Designing a minibinder against a Paenibacillus DUF7674 protein

The starting design is a helical minibinder of 90 residues, and its target is a DUF7674 domain-containing protein from Paenibacillus. All structures and outcomes here are computational predictions, and none comes from an assay.

Target sequence: MTHLQEEWEHLMLARLEDRFPVFDHVYELDDDLVYVRYGGFGSFVQAVIHLATHGSEIEDSLHIQIIKSAYTDRRRLEQELRRIFQFVEELFQDSDERTRDILNCCIFEALMGSKTAEKVLFQYVSAEIAAYYKSIHW

Starting binder: MLEEIERKLEEIEAAFREGDRERMKRLVRRIVEIIEENGIVNFHMAFKKLKDKIENEDDLRKIEEAILFARFKLDGYIELVRSGFDVVNN

This is the structural model for those sequences.
């Protein structure tokens, strides 16, 4: 039981590791906690969306400042958005209920409540994922 | 309202260190009520998970994980609001 849970946690952490270098740099928390790590990834996704849609007007947080310096043009931001939502599609295709819970609680919830973020989500994901997202009761 | 949620989460953290499960239950139930009364979606699931763990989980490590997750989500929401993100409730 504990071994099987720890195995899933290791696989989930490995799945994200080295996948997004800017995320790794900005959110270098000492955490082996899957929900905290993926919660940070959700915050990263939201920040990238914000920068891609609002440009550099926002300067309030250290996380935003670091992300701005890594993405010096819109093309890089759009490339990162494509990589982010390809990863979201990979998580969605995993049938494990725990992985689906991570996707819901850590990534989709981070986007919930922002019309701008949801518009970007629907631009990048499949119709199947868009329908699933809309079906979530929060 | 965010100040009240943050204060109660601090009290949950203290109650966890003291082993006071019943106080944790009362505090988290109140937090979830405040979240639902105000239609907040951004960290709702983190606190619902925390409530479930406080009420039902025997493994203190799992309760601690839920506390840390809730703290992270609340702090992230506060940062989001301060940075001017478009935040609306559904």
């Amino acid at each position: 039981m504990t071994h099987l849970q720890e195995e899933w946690e290791h696989l989930m952490l490995a799945r994200l590791e080295d996948r997004f270098p800017v995320f790794d740099h900005v959110y270098e928390l000492d955490d082996d906690l899957v929900y905290v790590r993926y919660g940070g990834f959700g915050s990263f996704v939201q920040a990238v969306i914000h920068l891609a849609t609002h440009g550099s007007e926002i300067e309030d947080s250290l996380h935003i400042q670091i992300i701005k310096s890594a993405y010096t043009d819109r093309r890089r931001l759009e490339q990162e958005l494509r990589r982010i939502f390809q990863f979201v599609e990979e998580l969605f295709q995993d049938s494990d209920e725990r992985t689906r819970d991570i996707l819901n609680c850590c990534i989709f919830e981070a986007l919930m409540g922002s019309k701008t973020a949801e518009k970007v989500l629907f631009q990048y994901v499949s119709a199947e994922i868009a329908a699933y997202y809309k079906s979530i009761h929060w | 309202m965010l100040e009240e949620i943050e204060r109660k989460l601090e009290e949950i953290e203290a109650a966890f260190r003291e082993g006071d499960r019943e106080r944790m239950k009362r505090l988290v139930r109140r937090i979830v009520e405040i979240i639902e009364e105000n239609g907040i979606v951004n960290f709702h699931m983190a606190f619902k998970k925390l409530k479930d763990k406080i009420e039902n989980e025997d493994d203190l490590r799992k309760i601690e994980e839920a506390i840390l997750f809730a703290r992270f989500k609340l702090d992230g929401y506060i940062e989001l609001v301060r940075s001017g993100f478009d935040v609306v409730n559904n």

The binder rests on the target mainly through its third and fourth helices and nearby loops. On helix 3, Met45 lies against target Cys105, Glu109 and Trp138, and Lys49 pairs with target Asp101. Helix 4 lays Phe69 on target Tyr35, Cys105 and Cys106, and Phe72 over target Gly39 and Gly40. The binder's tail reaches the target loop around Gly113. Each candidate mutates the best binder so far, called the incumbent, and is compared with it.

The first candidate combines K62L in helix 4 with V88G in the tail, and it outperforms the starting design in silico. Leu62 gives up the lysine's salt bridge to target Glu9, and Gly88 only grazes target Gly113 and Ser114, where valine made a backbone hydrogen bond to Gly113. Binder Met45 gains contact with target Asn104, but the local losses leave the improvement hard to explain. Both mutations are carried forward.

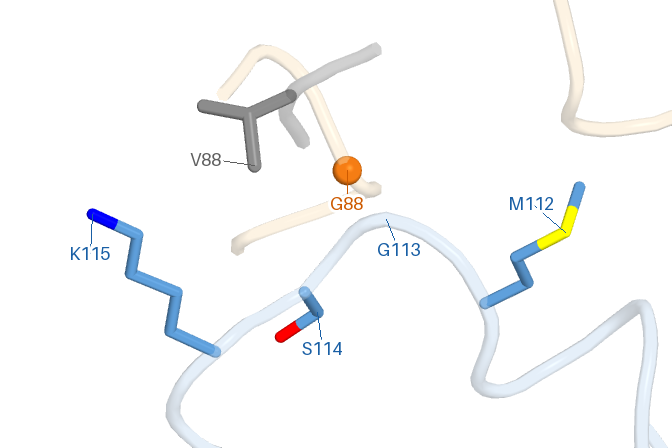
V88G beside target Gly113 and Ser114, with the old side chain in gray, the new in orange and target residues in blue. Throughout, dashed lines are the polar contacts of just the one model drawn; the text counts only contacts that most of the models share.

With L62Q and F69L, both in helix 4, the modelled interface deteriorates. Gln62 loses the leucine's faint contact with target Glu9. Leu69 keeps target Tyr35 but no longer reaches Cys105 and Cys106. The phenyl ring probably fills this nonpolar patch better, although the two mutations cannot be separated. The incumbent stays.

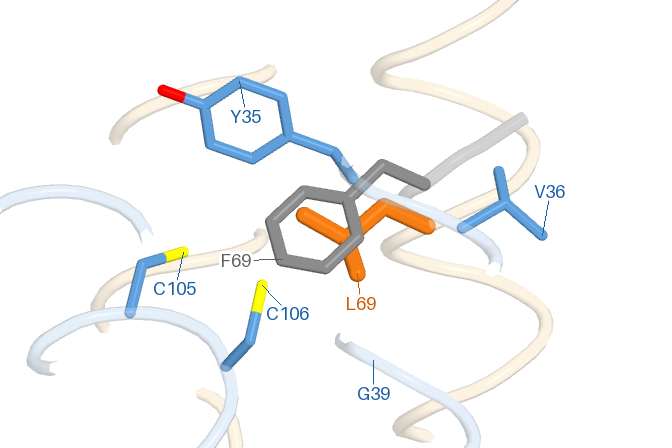
F69L with target Tyr35, Cys105 and Cys106.

K49I, in helix 3, is predicted to diminish binding sharply. Lysine lays its long chain against target Tyr35 and ends in a salt bridge with target Asp101. With isoleucine, the model cannot place the binder reliably. A short, branched hydrocarbon presumably lacks both the reach and the charge this site favors, and Lys49 is retained.

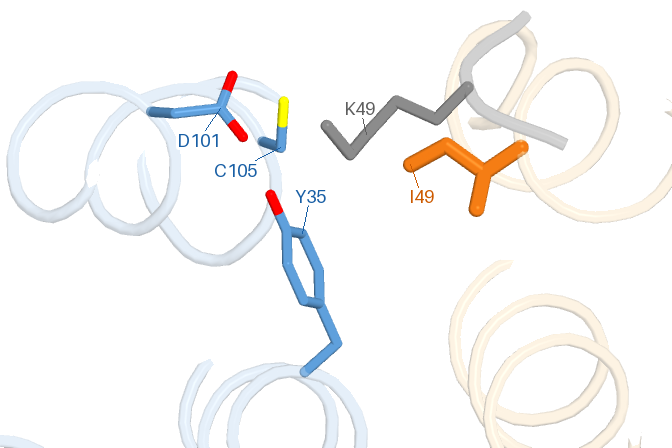
K49I with target Tyr35, Asp101 and Cys105.

Pairing E65Q in helix 4 with G84R in the tail leaves predicted binding about the same. Gln65 removes a negative charge near target Glu9 while preserving the glutamate's packing on target Leu33 and Tyr35 and its hydrogen bonds to the backbone of Val34 and Tyr35. Arg84 settles against target Ile58, which glycine hardly reached. However, the binder shifts and loses contacts with target Ser61 and Gln46, so gains and losses may cancel. Neither mutation is kept.

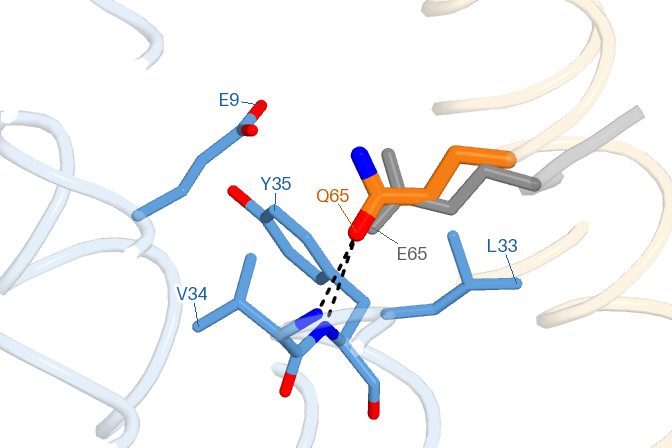
E65Q with target Glu9, Leu33, Val34 and Tyr35.

The tail mutation D86E makes the binder more likely to bind, by the model. Aspartate only brushes target Ser114 and Thr116, whereas glutamate rests against Ser114. The extra methylene plausibly lets the same charge reach this polar loop. Elsewhere, binder Arg61 gains a salt bridge to target Glu6, while binder Glu79 leaves target Ser61. This becomes the incumbent.

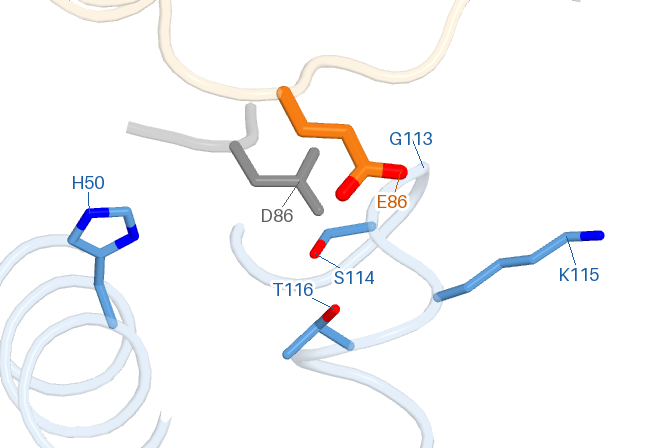
D86E with target Ser114, Lys115 and Thr116.

A candidate carrying L62E and L68Y in helix 4 underperforms in silico. Leu62 by now rests on target Gln5, and glutamate finds no lasting partner there. Tyr68 adds target Val36 to the leucine's contact with Leu33, but binder Arg61 loses its salt bridges to target Glu6 and Glu9. Another acid may be unwelcome beside these glutamates, though either mutation could be responsible. Both are dropped.

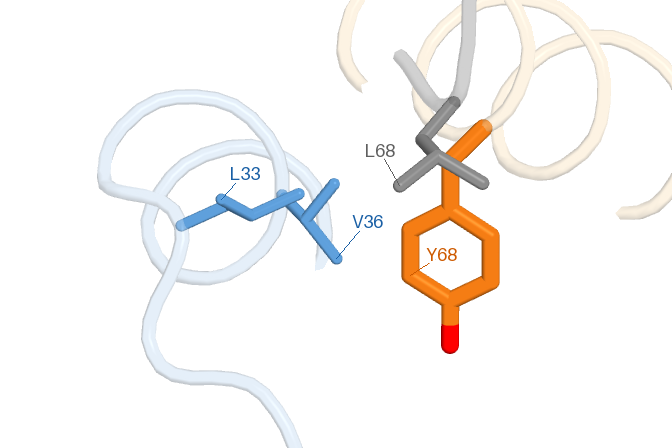
L68Y with target Leu33 and Val36.

The modelled interface deteriorates with K73L, also in helix 4. Lysine forms a salt bridge with target Glu109 and a hydrogen bond to the backbone of target Cys105. Leucine can do neither and scarcely meets Glu109. The site appears to favor a positively charged donor, so Lys73 stays.

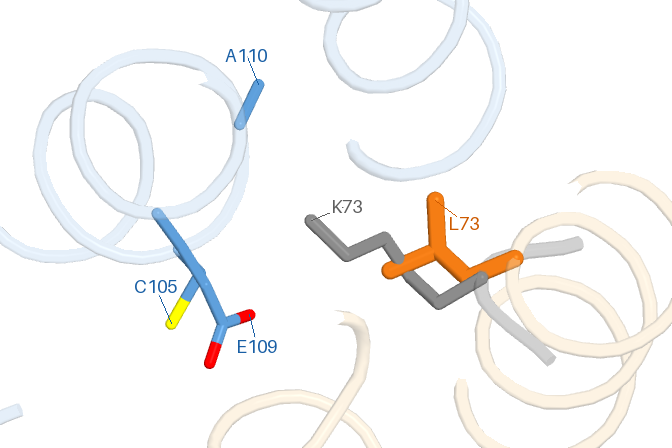
K73L with target Cys105 and Glu109.

L62V leaves the binder less likely to bind, by the model. Valine fails to hold the leucine's contact with target Gln5, and binder Arg61 again loses target Glu6 and Glu9, despite gains further along helix 4. Being shorter and less suited to helices, valine may support this stretch less well. Leucine remains.

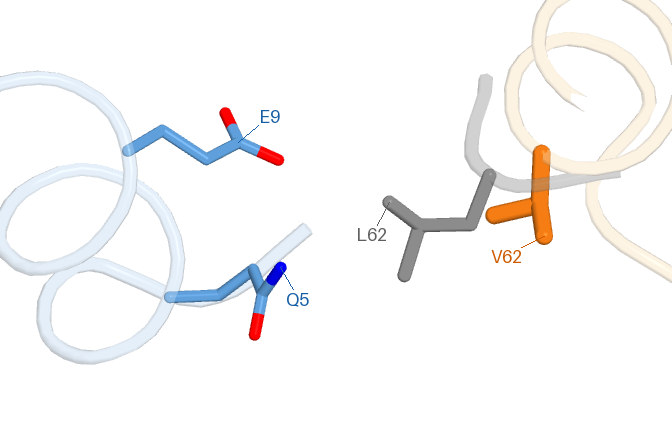
L62V with target Gln5 and Glu9.

Together, F43I in the loop before helix 3 and S83L at the end of helix 4 are predicted to boost binding. Residue 43 makes only glancing contact with target Glu109 in either form. Leu83 lies against target Glu59 and Ser61, where the small serine hardly reached Glu59. Binder Asn42 and His44 also gain hydrogen bonds to target Met112 and Glu109, respectively. Better packing at either place could contribute, and the pair joins the incumbent.

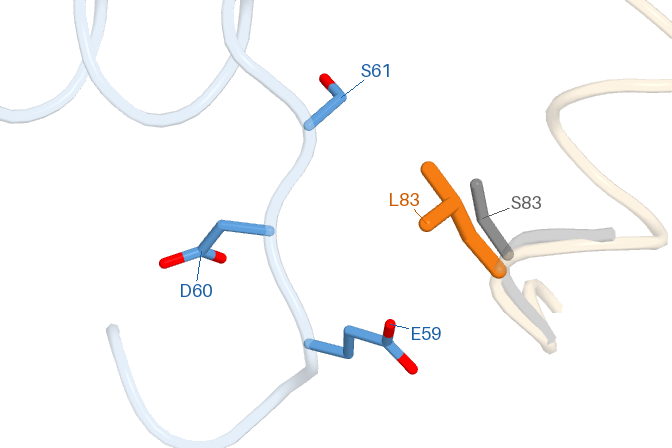
S83L with target Glu59, Asp60 and Ser61.

The candidate with K49L in helix 3 and E65R in helix 4 underperforms by a wide margin in silico. No dependable binding arrangement emerges. Leucine cannot reproduce the lysine's salt bridge to target Asp101 or its hydrogen bond to Tyr35. Arginine, unlike glutamate, cannot accept hydrogen bonds from the backbone around target Val34 and Tyr35. The result echoes K49I, but E65R may share the blame, and both are discarded.

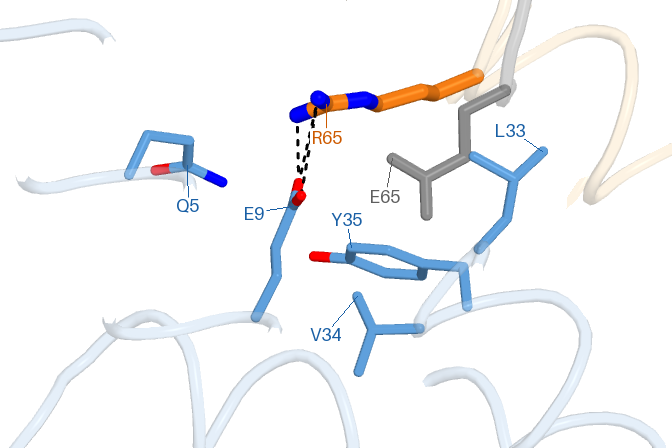
E65R with target Glu9, Leu33, Val34 and Tyr35.

When G39D, in the loop after helix 2, accompanies E65Q, the modelled interface deteriorates greatly. Asp39 loses the glycine's light touch on target Trp138. Gln65 keeps target Leu33 but loses Tyr35 and the backbone hydrogen bonds, and binder Lys49 loses its hydrogen bond to target Tyr35. Since Gln65 held its contacts in an earlier candidate, the loop may need glycine's flexibility, though G39D is untested alone. The incumbent is unchanged.

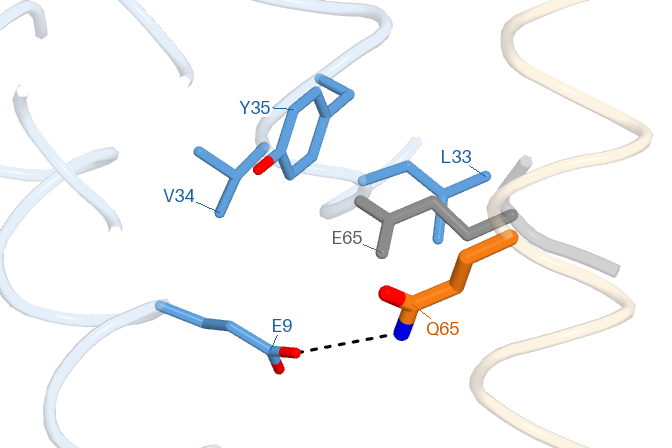
E65Q shown against target Leu33, Val34 and Tyr35.

E86M, in the tail, makes the binder far less likely to bind, by the model. In the incumbent, Glu86 hydrogen-bonds to target Ser114, Thr116 and the backbone of Lys115. Methionine has similar length but no carboxylate, and it forms no stable contact. Binder Gly88 also loses the backbone hydrogen bond it has by now formed with target Gly113. Polar chemistry evidently matters here as well as reach, and Glu86 is retained.

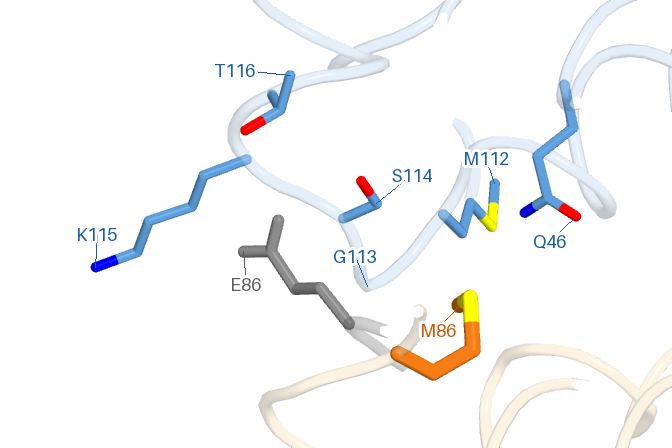
E86M with target Gly113, Ser114, Lys115 and Thr116.

With K48Q in helix 3, the candidate outperforms the incumbent in silico. Neither lysine nor glutamine touches the target consistently, and the only contact change is that binder Leu62 leaves target Gln5. The contacts do not explain this gain. Gln48 is carried forward.

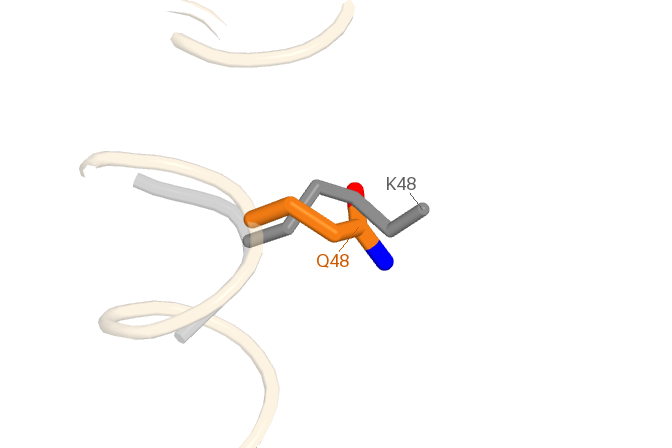
K48Q, with no target residue near enough to be drawn.

Combining K49I with N90Q at the tip of the tail is predicted to diminish binding severely. Asn90 has only a marginal contact with target Gly113 to lose, whereas Lys49 engages target Tyr35 and Asp101. As with K49I alone, the model finds no reliable placement, so losing the lysine probably suffices to explain the result. Neither mutation is adopted.

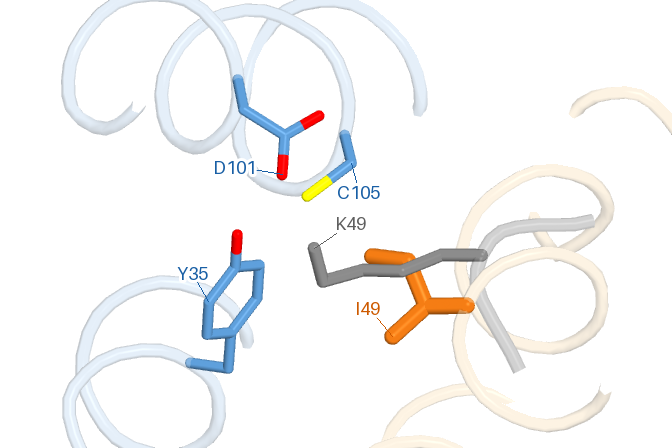
K49I beside target Tyr35 and Asp101.

L68Y on its own underperforms in silico. The larger ring keeps target Leu33 and adds Val36, yet binder Arg61 loses target Glu9, Glu65 loses its hydrogen bond to the backbone of target Tyr35, and Ala46 loses one to target Glu109. In this setting, the added bulk may nudge the binder away from its polar partners. The incumbent stands.

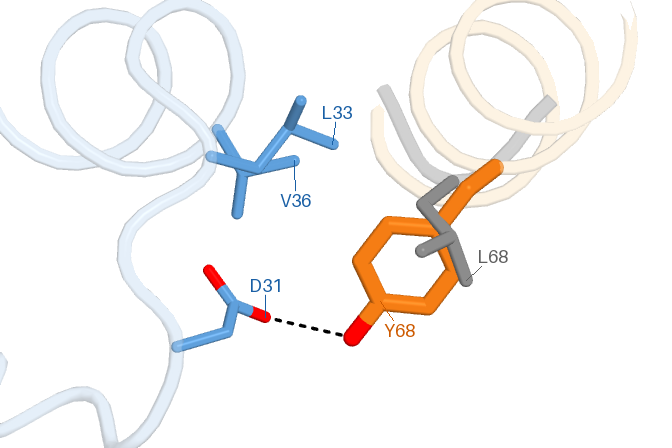
L68Y with target Asp31, Leu33 and Val36.

I40L and V41A, in the loop before helix 3, make little difference to predicted binding. Residue 40 skims target Trp138 either way. The smaller Ala41 keeps Trp138 but loses target Met112, while binder Lys73 gains packing on target Glu109. This edge seems tolerant of modest nonpolar changes, and the pair is not kept.

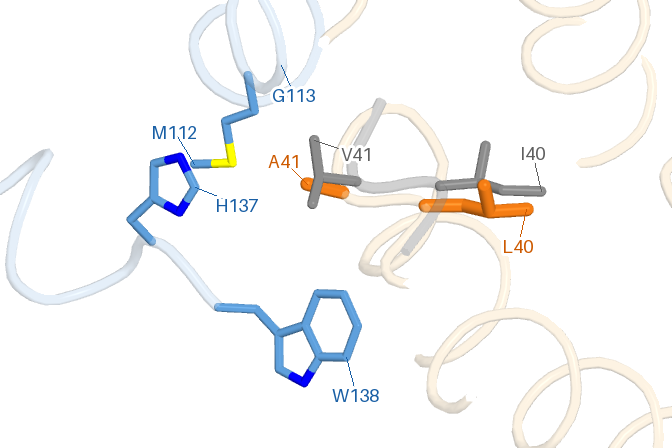
I40L and V41A with target Met112, His137 and Trp138.

With K53Q in helix 3 and L68Y in helix 4, the modelled interface improves. Residue 53 has no lasting target contact before or after, and Tyr68 rests on target Leu33, as leucine did, this time without Val36. Binder Val41 gains target His137, Lys73 packs against target Glu109, and Asn90 hydrogen-bonds to the backbone of target Trp138. Because L68Y alone fared worse on the same incumbent, K53Q makes the difference in this pairing, though the contacts do not show how. Both are carried forward.

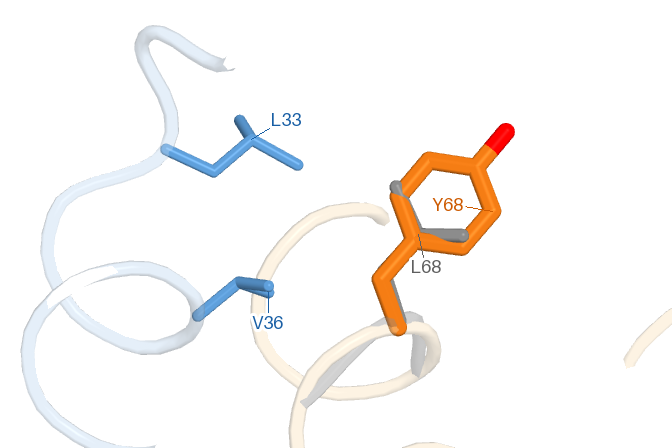
L68Y beside target Leu33 and Val36.

This design is the best overall. It carries F43I, K48Q, K53Q, K62L, L68Y, S83L, D86E and V88G, and it far outperforms the start in silico, with a confidently modelled interface.

Final binder: MLEEIERKLEEIEAAFREGDRERMKRLVRRIVEIIEENGIVNIHMAFQKLKDQIENEDDLRLIEEAIYFARFKLDGYIELVRLGFEVGNN

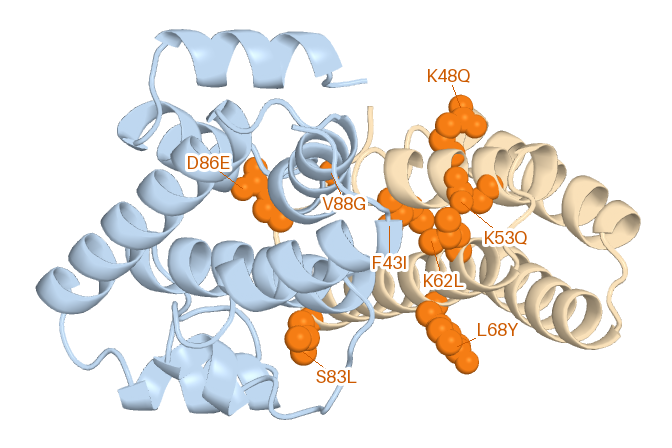
The final complex, with the target in pale blue, the binder in pale orange and side chains that differ from the start as orange spheres.

For this target, the predictions favor a nonpolar center held by well-placed polar groups. Binder Met45, Phe69 and Phe72 cover the surface around target Tyr35, Gly39 and Cys105. Binder position 49 wants a long, positive side chain for target Asp101 and Tyr35, position 73 a lysine for target Glu109, and position 86 a glutamate that reaches target Ser114 through Thr116. Position 65 seems to suit a hydrogen-bond acceptor facing the backbone of target Val34 and Tyr35.

At the binder's edges, the predictions favor leucine at 62 and, with less certainty, leucine at 83 and glycine at 39. Tyrosine at 68 is favored only alongside Gln53. Above all, they argue against nonpolar replacements at 49, 73 and 86, where a hydrophobic side chain does not make up for lost salt bridges or hydrogen bonds.